Q: The target is a SET domain-containing protein-lysine N-methyltransferase from Blastopirellula.

Target sequence: MGGAKSIYVTQEATILNDLFQIAETPYGKGLFATRDFTKYHLIAEVLGDVIDDEDYSSSYCIDLGGTFSLEPGEPFRYLNHSCEPNCCLVYDEEDDVEPPARIWVETIRYIEAGDQLTIDYAWPANAAIPCGCGARNCRGWIVDRAEIKLLKPSQLAASKDFTKSTAAPVLPA

Starting nanobody, numbered sequentially along the chain: QLQLVESGGGLVQAGGSMRLSCAASRNVGDFFVGWHRQAPGKQRELVAKIYRSSTYYADSVKGRFTISRDNTKNTVYLQMNSLKVEDTAVYYCAARGLISPVSYWGQGTQVTVSS

Here is the predicted structure of the unmutated complex.
């Protein structure tokens, strides 16, 4: 342990681990702020397994450009969807950087301690699932807003799997 | 609702040039947009990809192909120069959100390079 510089580096790493609490929600685990964040604050890099496979896909994977994907680790593995999100994912600002890119979480509005951190997944309609985010203007589905009209009856029938959850409206067949 | 329509394919002699277009039905500025190709009997492969100002090219096309976009027209281009017979394939446009389990795909456009 060195002088003041060592203390600052240690505190920043500890602060990152202290900025979030993983807790249960009705839809699984979620990521919650332990402190306030101002709008447009670059919170932290999303770390995890970098996979070099252009065909790789998972529910959590993030495109890093080229043939690379990121399978996120903690804490941002638990970054859930909201139809009215308070964060977004941002790409490394450096031009001409060879993939894989680096991805950060940035706030897009003020966050109070205790708020869940969320982003808009904007999934295609054929991948949409019912949404329990609880937002006032919830789309009812984890789906790109521009594609909600494309939801098929078979997807609407699948929303019955949420009978033990309270949230998502069922679109007419 | 995001639809991708490729155009610009056709027959071209080796050494020639061709420009493919991928017209999107709405803004794709926040999507990774890529060109893939599939030759007969081969697996589909990523050729080029663009996200904002960042670009990627497969080694087989680097220096010969250029991906670009015009956000005012919601269109992504693939300029293909110094074409080789090996570039013969169906070329597909694909778009994927930053955190999405699937991509949107176009129907493809045939490129045939004759010797």
């Amino acid at each position: 342990m060195g002088g003041a510089k060592s203390i600052y580096v240690t505190q920043e790493a500890t602060i990152l681990n202290d900025l979030f609490q993983i807790a249960e929600t009705p839809y699984g685990k979620g990521l919650f702020a332990t402190r306030d964040f101002t709008k447009y604050h670059l919170i932290a890099e999303v770390l995890g397994d970098v996979i070099d496979d252009e065909d790789y896909s998972s529910s959590y994977c993030i495109d890093l450009g080229g043939t690379f994907s990121l399978e996120p680790g903690e804490p941002f593995r638990y970054l859930n969807h909201s139809c009215e999100p308070n964060c977004c994912l941002v790409y490394d600002e450096e031009d001409d950087v060879e993939p894989p890119a680096r991805i950060w979480v940035e706030t897009i509005r003020y966050i109070e301690a205790g708020d869940q951190l969320t982003i808009d997944y904007a999934w295609p309609a054929n991948a949409a699932i019912p949404c329990g985010c609880g937002a006032r203007n919830c789309r009812g589905w984890i789906v790109d807003r521009a594609e909600i009209k494309l939801l098929k009856p078979s997807q609407l029938a699948a929303s019955k799997d949420f009978t033990k959850s309270t949230a998502a409206p069922v679109l007419p067949a | 609702q995001l639809q991708l329509v490729e155009s610009g394919g056709g027959l071209v002699q080796a050494g020639g040039s061709m420009r493919l277009s991928c017209a999107a039905s709405r803004n794709v500025g926040d999507f990774f947009v890529g060109w893939h190709r599939q030759a007969p009997g081969k697996q589909r492969e990523l050729v080029a990809k663009i996200y904002r100002s960042s670009t990627y090219y497969a080694d087989s096309v680097k220096g010969r192909f250029t991906i670009s976009r015009d956000n005012t027209k919601n269109t992504v281009y693939l300029q293909m120069n110094s074409l080789k017979v090996e570039d013969t394939a169906v070329y597909y446009c694909a778009a994927r959100g930053l955190i999405s389990p699937v991509s949107y795909w176009g129907q493809g456009t045939q490129v045939t390079v004759s010797s």

All structures and binding effects here are predictions from modelled interfaces, not measurements.

What does Y to W at position 56 of the binder do?

A: It ranks better, and this design becomes the parent sequence. In CDR2, Y56 lies against the target's loop residues G66 and P99. Tryptophan keeps both and also reaches T67, so its broader ring probably covers this patch more fully.

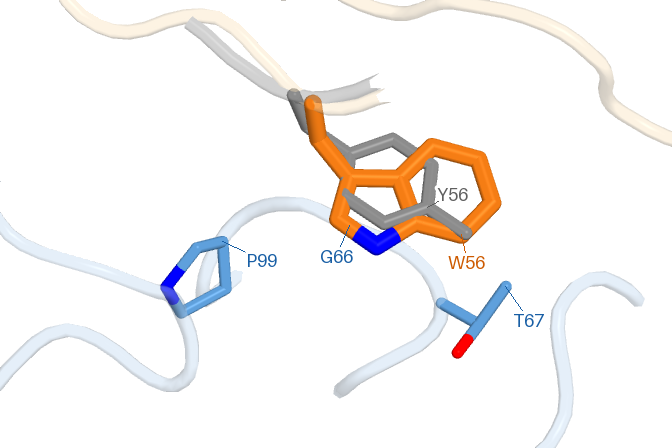
Y to W at position 56, with the old side chain gray, the new one orange, and target G66, T67 and P99 blue. Throughout, dashed lines are the polar contacts of just the one model drawn; a bond that most other predictions lack is treated as absent in the text.

Q: What about F to Y at position 32, S to K at 53 and L to D at 98?

A: The design ranks far worse and is dropped. In the parent sequence, F32 of CDR1 touches target D63, G65 and Y91, S53 of CDR2 hydrogen-bonds to target D95, and L98 of CDR3 rests on target I62 and L89. The variant cannot be placed reliably. A charge at that hydrophobic CDR3 contact is a plausible cause, though no substitution is isolated.

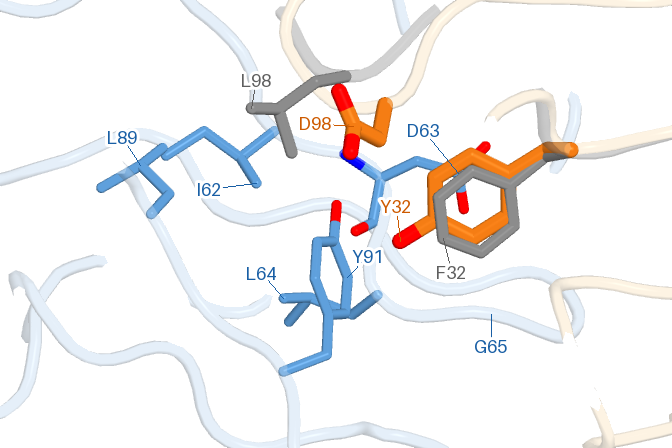
L to D at position 98 and F to Y at 32, overlaid on the parent pose near target I62, D63, L89 and Y91.

Q: And Y to L at position 51 with Y to H at 104?

A: The pair scores far below the parent sequence, which stays. Binder Y51 in CDR2 meets target Y91, while Y104 in CDR3 touches target P124 and hydrogen-bonds to E147. With no dependable model of the new complex, the contacts cannot show which change matters.

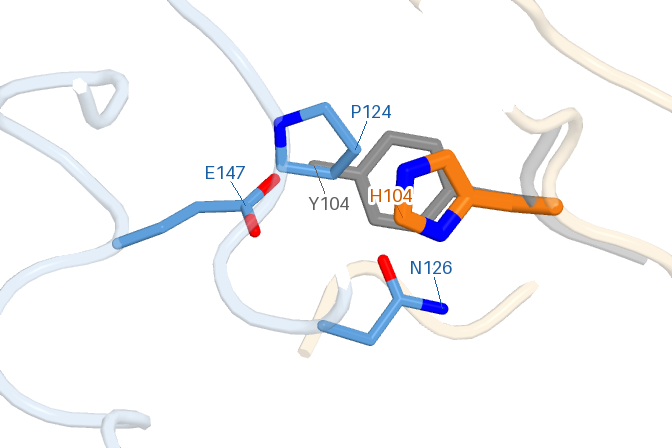
Y to H at position 104, beside target P124, N126 and E147.

Q: How do P to R at position 101 and V to I at 102 fare?

A: They rank about level and are not kept. In CDR3, R101 preserves proline's backbone hydrogen bond to target S57 and its contact with W123, adding A127. I102 extends from target P124 to N126 and A127. Other contacts form too, but binder I99 leaves target I62, which may offset the gains.

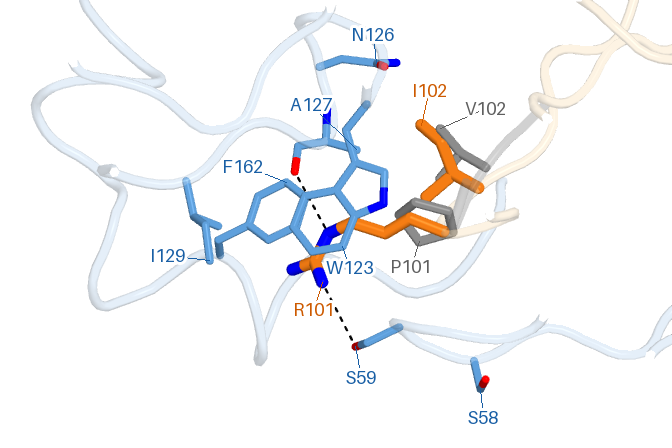
P to R at position 101 and V to I at 102, near target W123, N126 and A127.

Q: What happens with R to E at position 52?

A: It comes out far behind in the prediction and is discarded. R52 in CDR2 forms a salt bridge with target E93, and the variant has no trustworthy pose. The target loop from D92 to D95 is entirely acidic, so it probably repels glutamate.

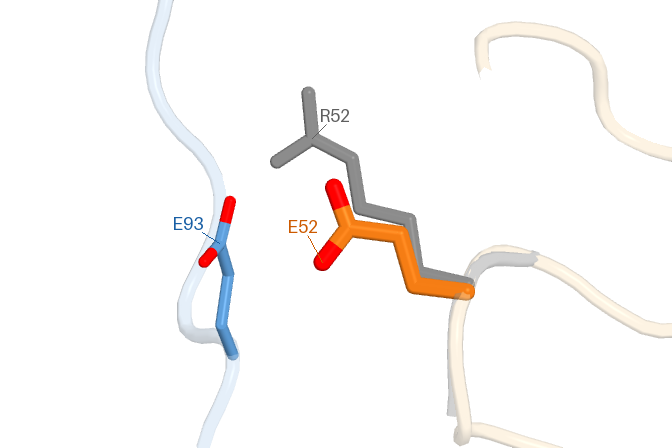
R to E at position 52, overlaid on the parent pose beside target E93.

Q: What about L to F at position 98 with S to I at 100?

A: This design is expected to be a far weaker binder, so the parent sequence stands. Binder L98 fits against target I62 and L89, whereas S100 only grazes the target, around W123 and P124. The new arrangement is uncertain. Extra bulk may crowd this part of CDR3, but either substitution could be responsible.

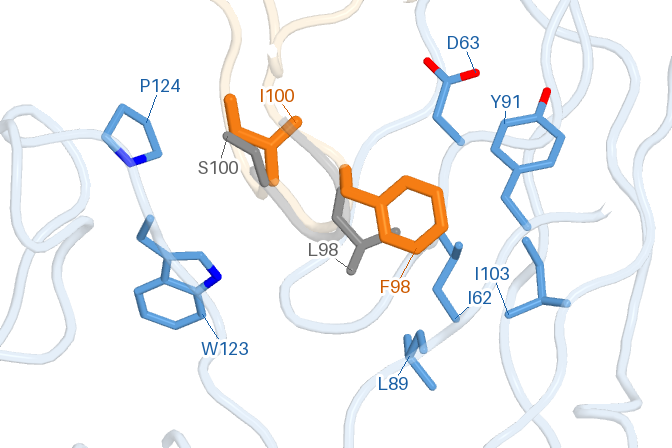
L to F at position 98 and S to I at 100, with target I62, L89, W123 and P124.

Q: And R to Y at position 26?

A: It ranks lower, so arginine stays. R26 in CDR1 forms salt bridges with target D144 and E147 and touches A146. Tyrosine lies against A146, E147 and L150, but its neutral ring apparently cannot make up for the lost charge pairing.

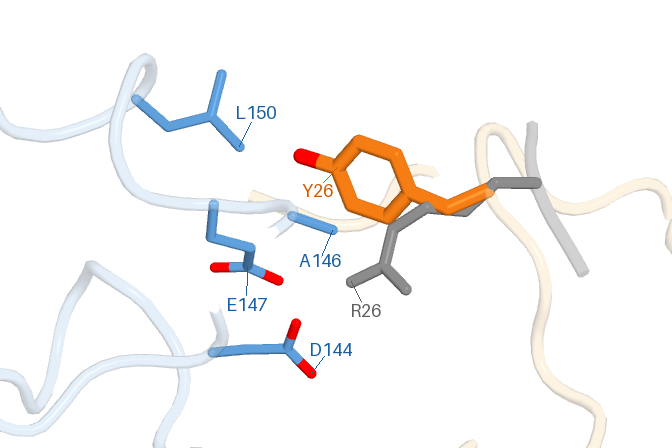
R to Y at position 26, near target D144, A146, E147 and L150.

Q: What comes of F to H at position 32 with G to R at 97?

A: The design comes out ahead in the prediction and becomes the parent sequence. H32 keeps phenylalanine's contacts with target D63 and Y91, gives up G65, and hydrogen-bonds to the D63 backbone. In CDR3, G97 has no lasting contact, whereas R97 touches target A122 and forms a salt bridge with D144. Both add polar partners for an acidic surface, and either may contribute.

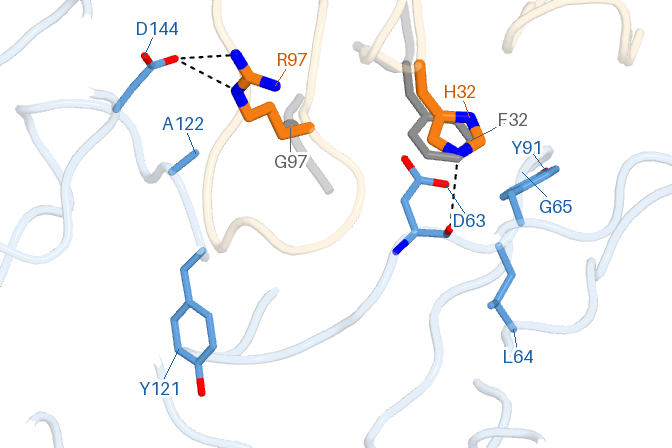
F to H at position 32 and G to R at 97, with target D63, Y91, A122 and D144.

Q: How about S to R at position 53 and R to S at 96?

A: That ranks worse, and neither is kept. R53 loses serine's hydrogen bond to target D95 and only skims E93. Binder position 96 in CDR3 makes slight contact before and after, yet nearby I99 loses target I62, L89 and I119. Both the missing bond and the looser hydrophobic packing may count.

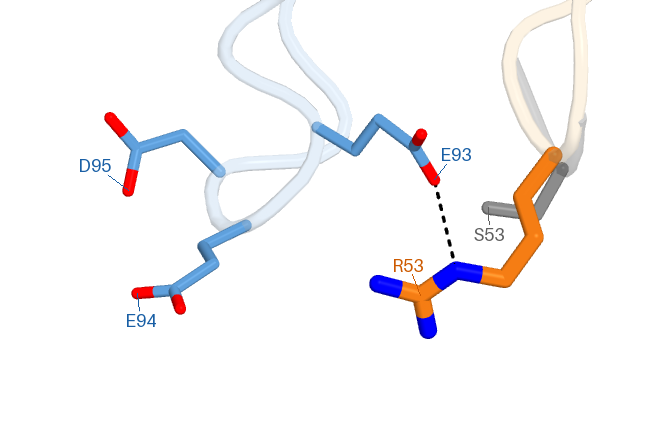
S to R at position 53, beside target E93, E94 and D95.

Q: What does I to L at position 99 do?

A: It scores about the same, and isoleucine stays. Leucine retains target Y60, L89 and Y121 but loses I62, I119 and a backbone hydrogen bond to W123. Meanwhile, binder P101 and V102 pick up target F162, perhaps compensating. This CDR3 site seems to accept either aliphatic shape.

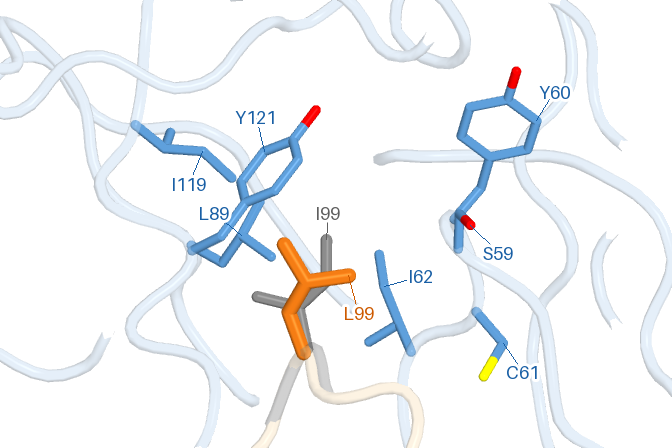
I to L at position 99, among target Y60, I62, L89, I119 and Y121.

Q: And F to Y at position 31, S to R at 54 and V to T at 102?

A: Together they rank far lower and are set aside. Y31 in CDR1 brushes target D144, where F31 has no stable contact. In CDR2, R54 goes beyond serine's faint contacts, meeting target A101 and hydrogen-bonding to the V97 backbone. However, T102 loosens valine's hold on target P124, and binder R97 leaves target A122. These losses may matter, but do not clearly explain so large a drop.

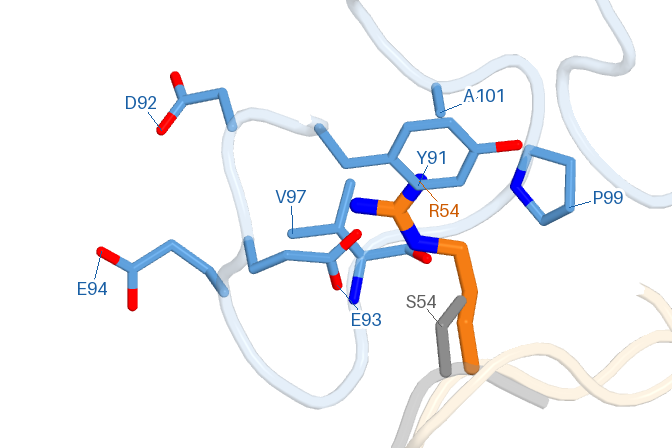
S to R at position 54, near target Y91, V97 and A101.

Q: What about Y to M at position 51, R to G at 52 and S to R at 54?

A: This design scores above the parent sequence and replaces it. M51 keeps target Y91 and adds L64 and G65. G52 gives up the salt bridge to target E93, but R54 now lies along Y91, E93, D95, V97 and A101, hydrogen-bonding to the backbone of D92, V97 and E98. Binder H32 trades its backbone bond for side-chain bonds to target D63 and Y91. Since R54 also appears in the previous design, its value may depend on neighbors that give it room.

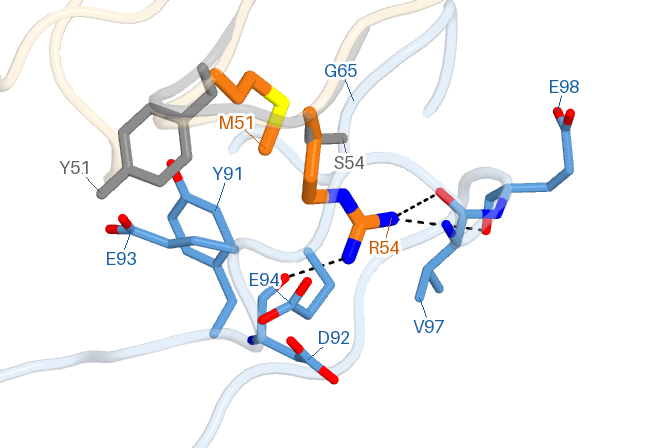
S to R at position 54 and Y to M at 51, with target G65, Y91, D92, V97 and E98.

Q: How does P to M at position 101 fare?

A: It ranks far worse, so proline stays. Methionine still touches target W123, but the backbone hydrogen bond to S57 disappears. Binder H32, K49 and I99 also lose packing against target Y91, G65 and I62, respectively. The earlier design with arginine here keeps the S57 bond and ranks level, suggesting that backbone placement matters more than proline itself.

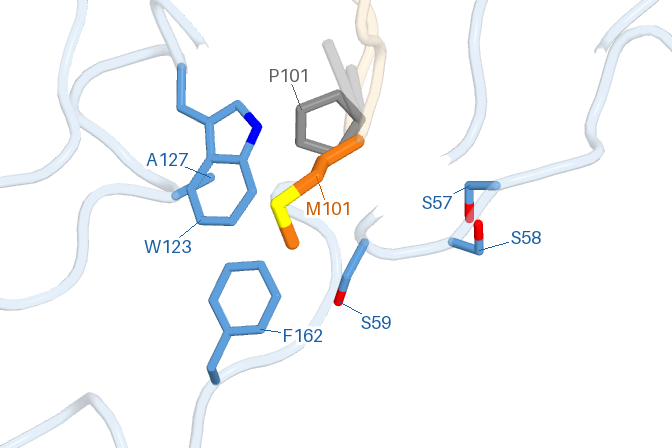
P to M at position 101, near target S57 and W123.

Q: What happens with R to G at position 54, W to Y at 56 and R to Y at 97?

A: The design falls far behind in the prediction and is dropped. G54 loses arginine's hydrogen bonds to the target's acidic loop, and binder Y56 no longer reaches target T67. Y97 rests on target Y121 and A122 instead of pairing with D144. Each removes a feature of an earlier gain, so the cost may be shared.

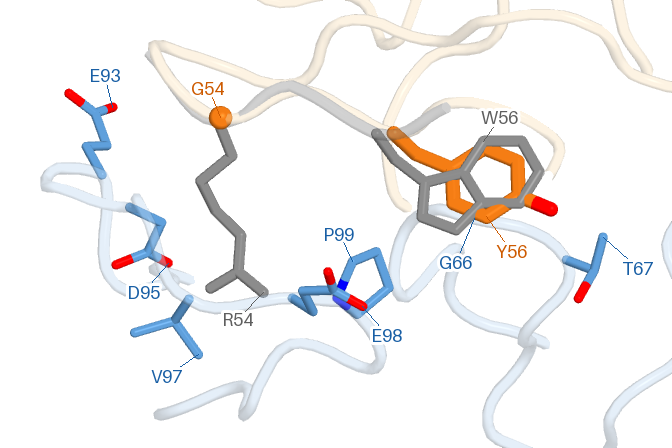
R to G at position 54 and W to Y at 56, with target G66, T67, E93, D95 and P99.

Q: And R to N at both positions 54 and 97, with V to S at 102?

A: A much weaker binder is expected, and the parent sequence is retained. N54 bonds to the target backbone at E93, E94 and V97 but lacks arginine's broad packing. N97 exchanges the salt bridge with target D144 for a bond to the A122 backbone. S102 only grazes target P124, and binder I99 loses target L89. The new hydrogen bonds apparently cannot replace the lost charge and packing.

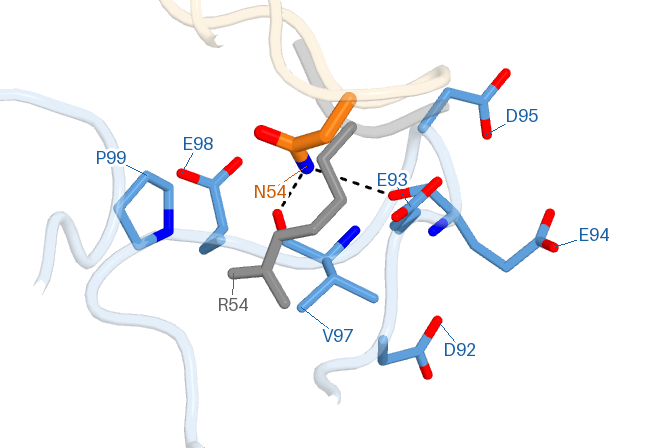
R to N at position 54, beside target E93, E94 and V97.

Q: What does Y to I at position 104 do?

A: The ranking is essentially unchanged, and tyrosine is kept. Isoleucine loses the hydrogen bond to target E147 and hardly reaches P124, so those contacts seem dispensable here. Their loss alone is therefore an unlikely explanation for the earlier drop with binder L51 and H104.

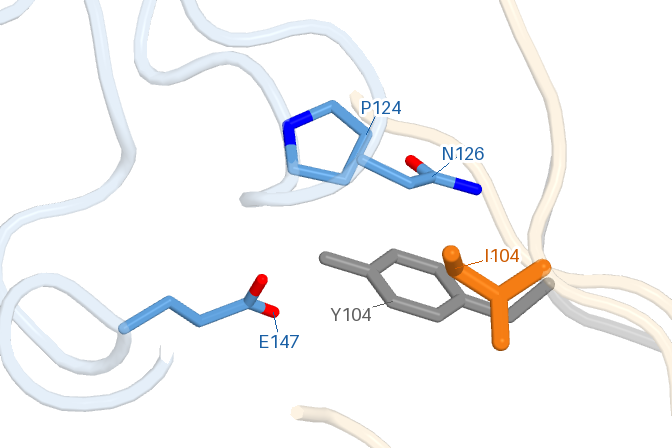
Y to I at position 104, near target P124, N126 and E147.

Q: Which design is best overall, and what does this target want from a binder?

A: The best carries H32, M51, G52, R54, W56 and R97. It ranks far better than the start, and its interface is predicted with confidence.

Its sequence: QLQLVESGGGLVQAGGSMRLSCAASRNVGDFHVGWHRQAPGKQRELVAKIMGSRTWYADSVKGRFTISRDNTKNTVYLQMNSLKVEDTAVYYCAARRLISPVSYWGQGTQVTVSS

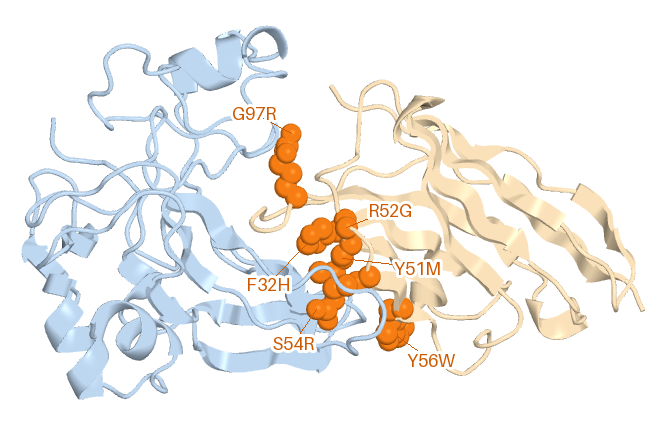
The whole final complex, with the target pale blue, the binder pale orange, and side chains that differ from the start as orange spheres.

The predictions favor a hydrophobic center surrounded by partners for the target's acidic loops. Aliphatic side chains at binder positions 98 and 99 cover target I62, L89, I119 and Y121. Beside them, position 101 should preserve the backbone bond to target S57, and a nonpolar residue at 102 should cover target P124.

Around that center, they favor positive charge, with binder R26 at target D144 and E147, and R97 at target D144. Binder K49, never varied, pairs with target D63. Binder R54, accompanied by M51 and G52, engages the target backbone between D92 and E98. Binder H32 supplies hydrogen bonds and W56 a broad aromatic face, while position 104 seems more forgiving.

The predictions disfavor glutamate at 52, tyrosine at 26 and methionine at 101. Less certainly, because the substitutions come in groups, they also disfavor charge or extra bulk at 98, small polar residues at 102, and giving up the arginines at 54 and 97.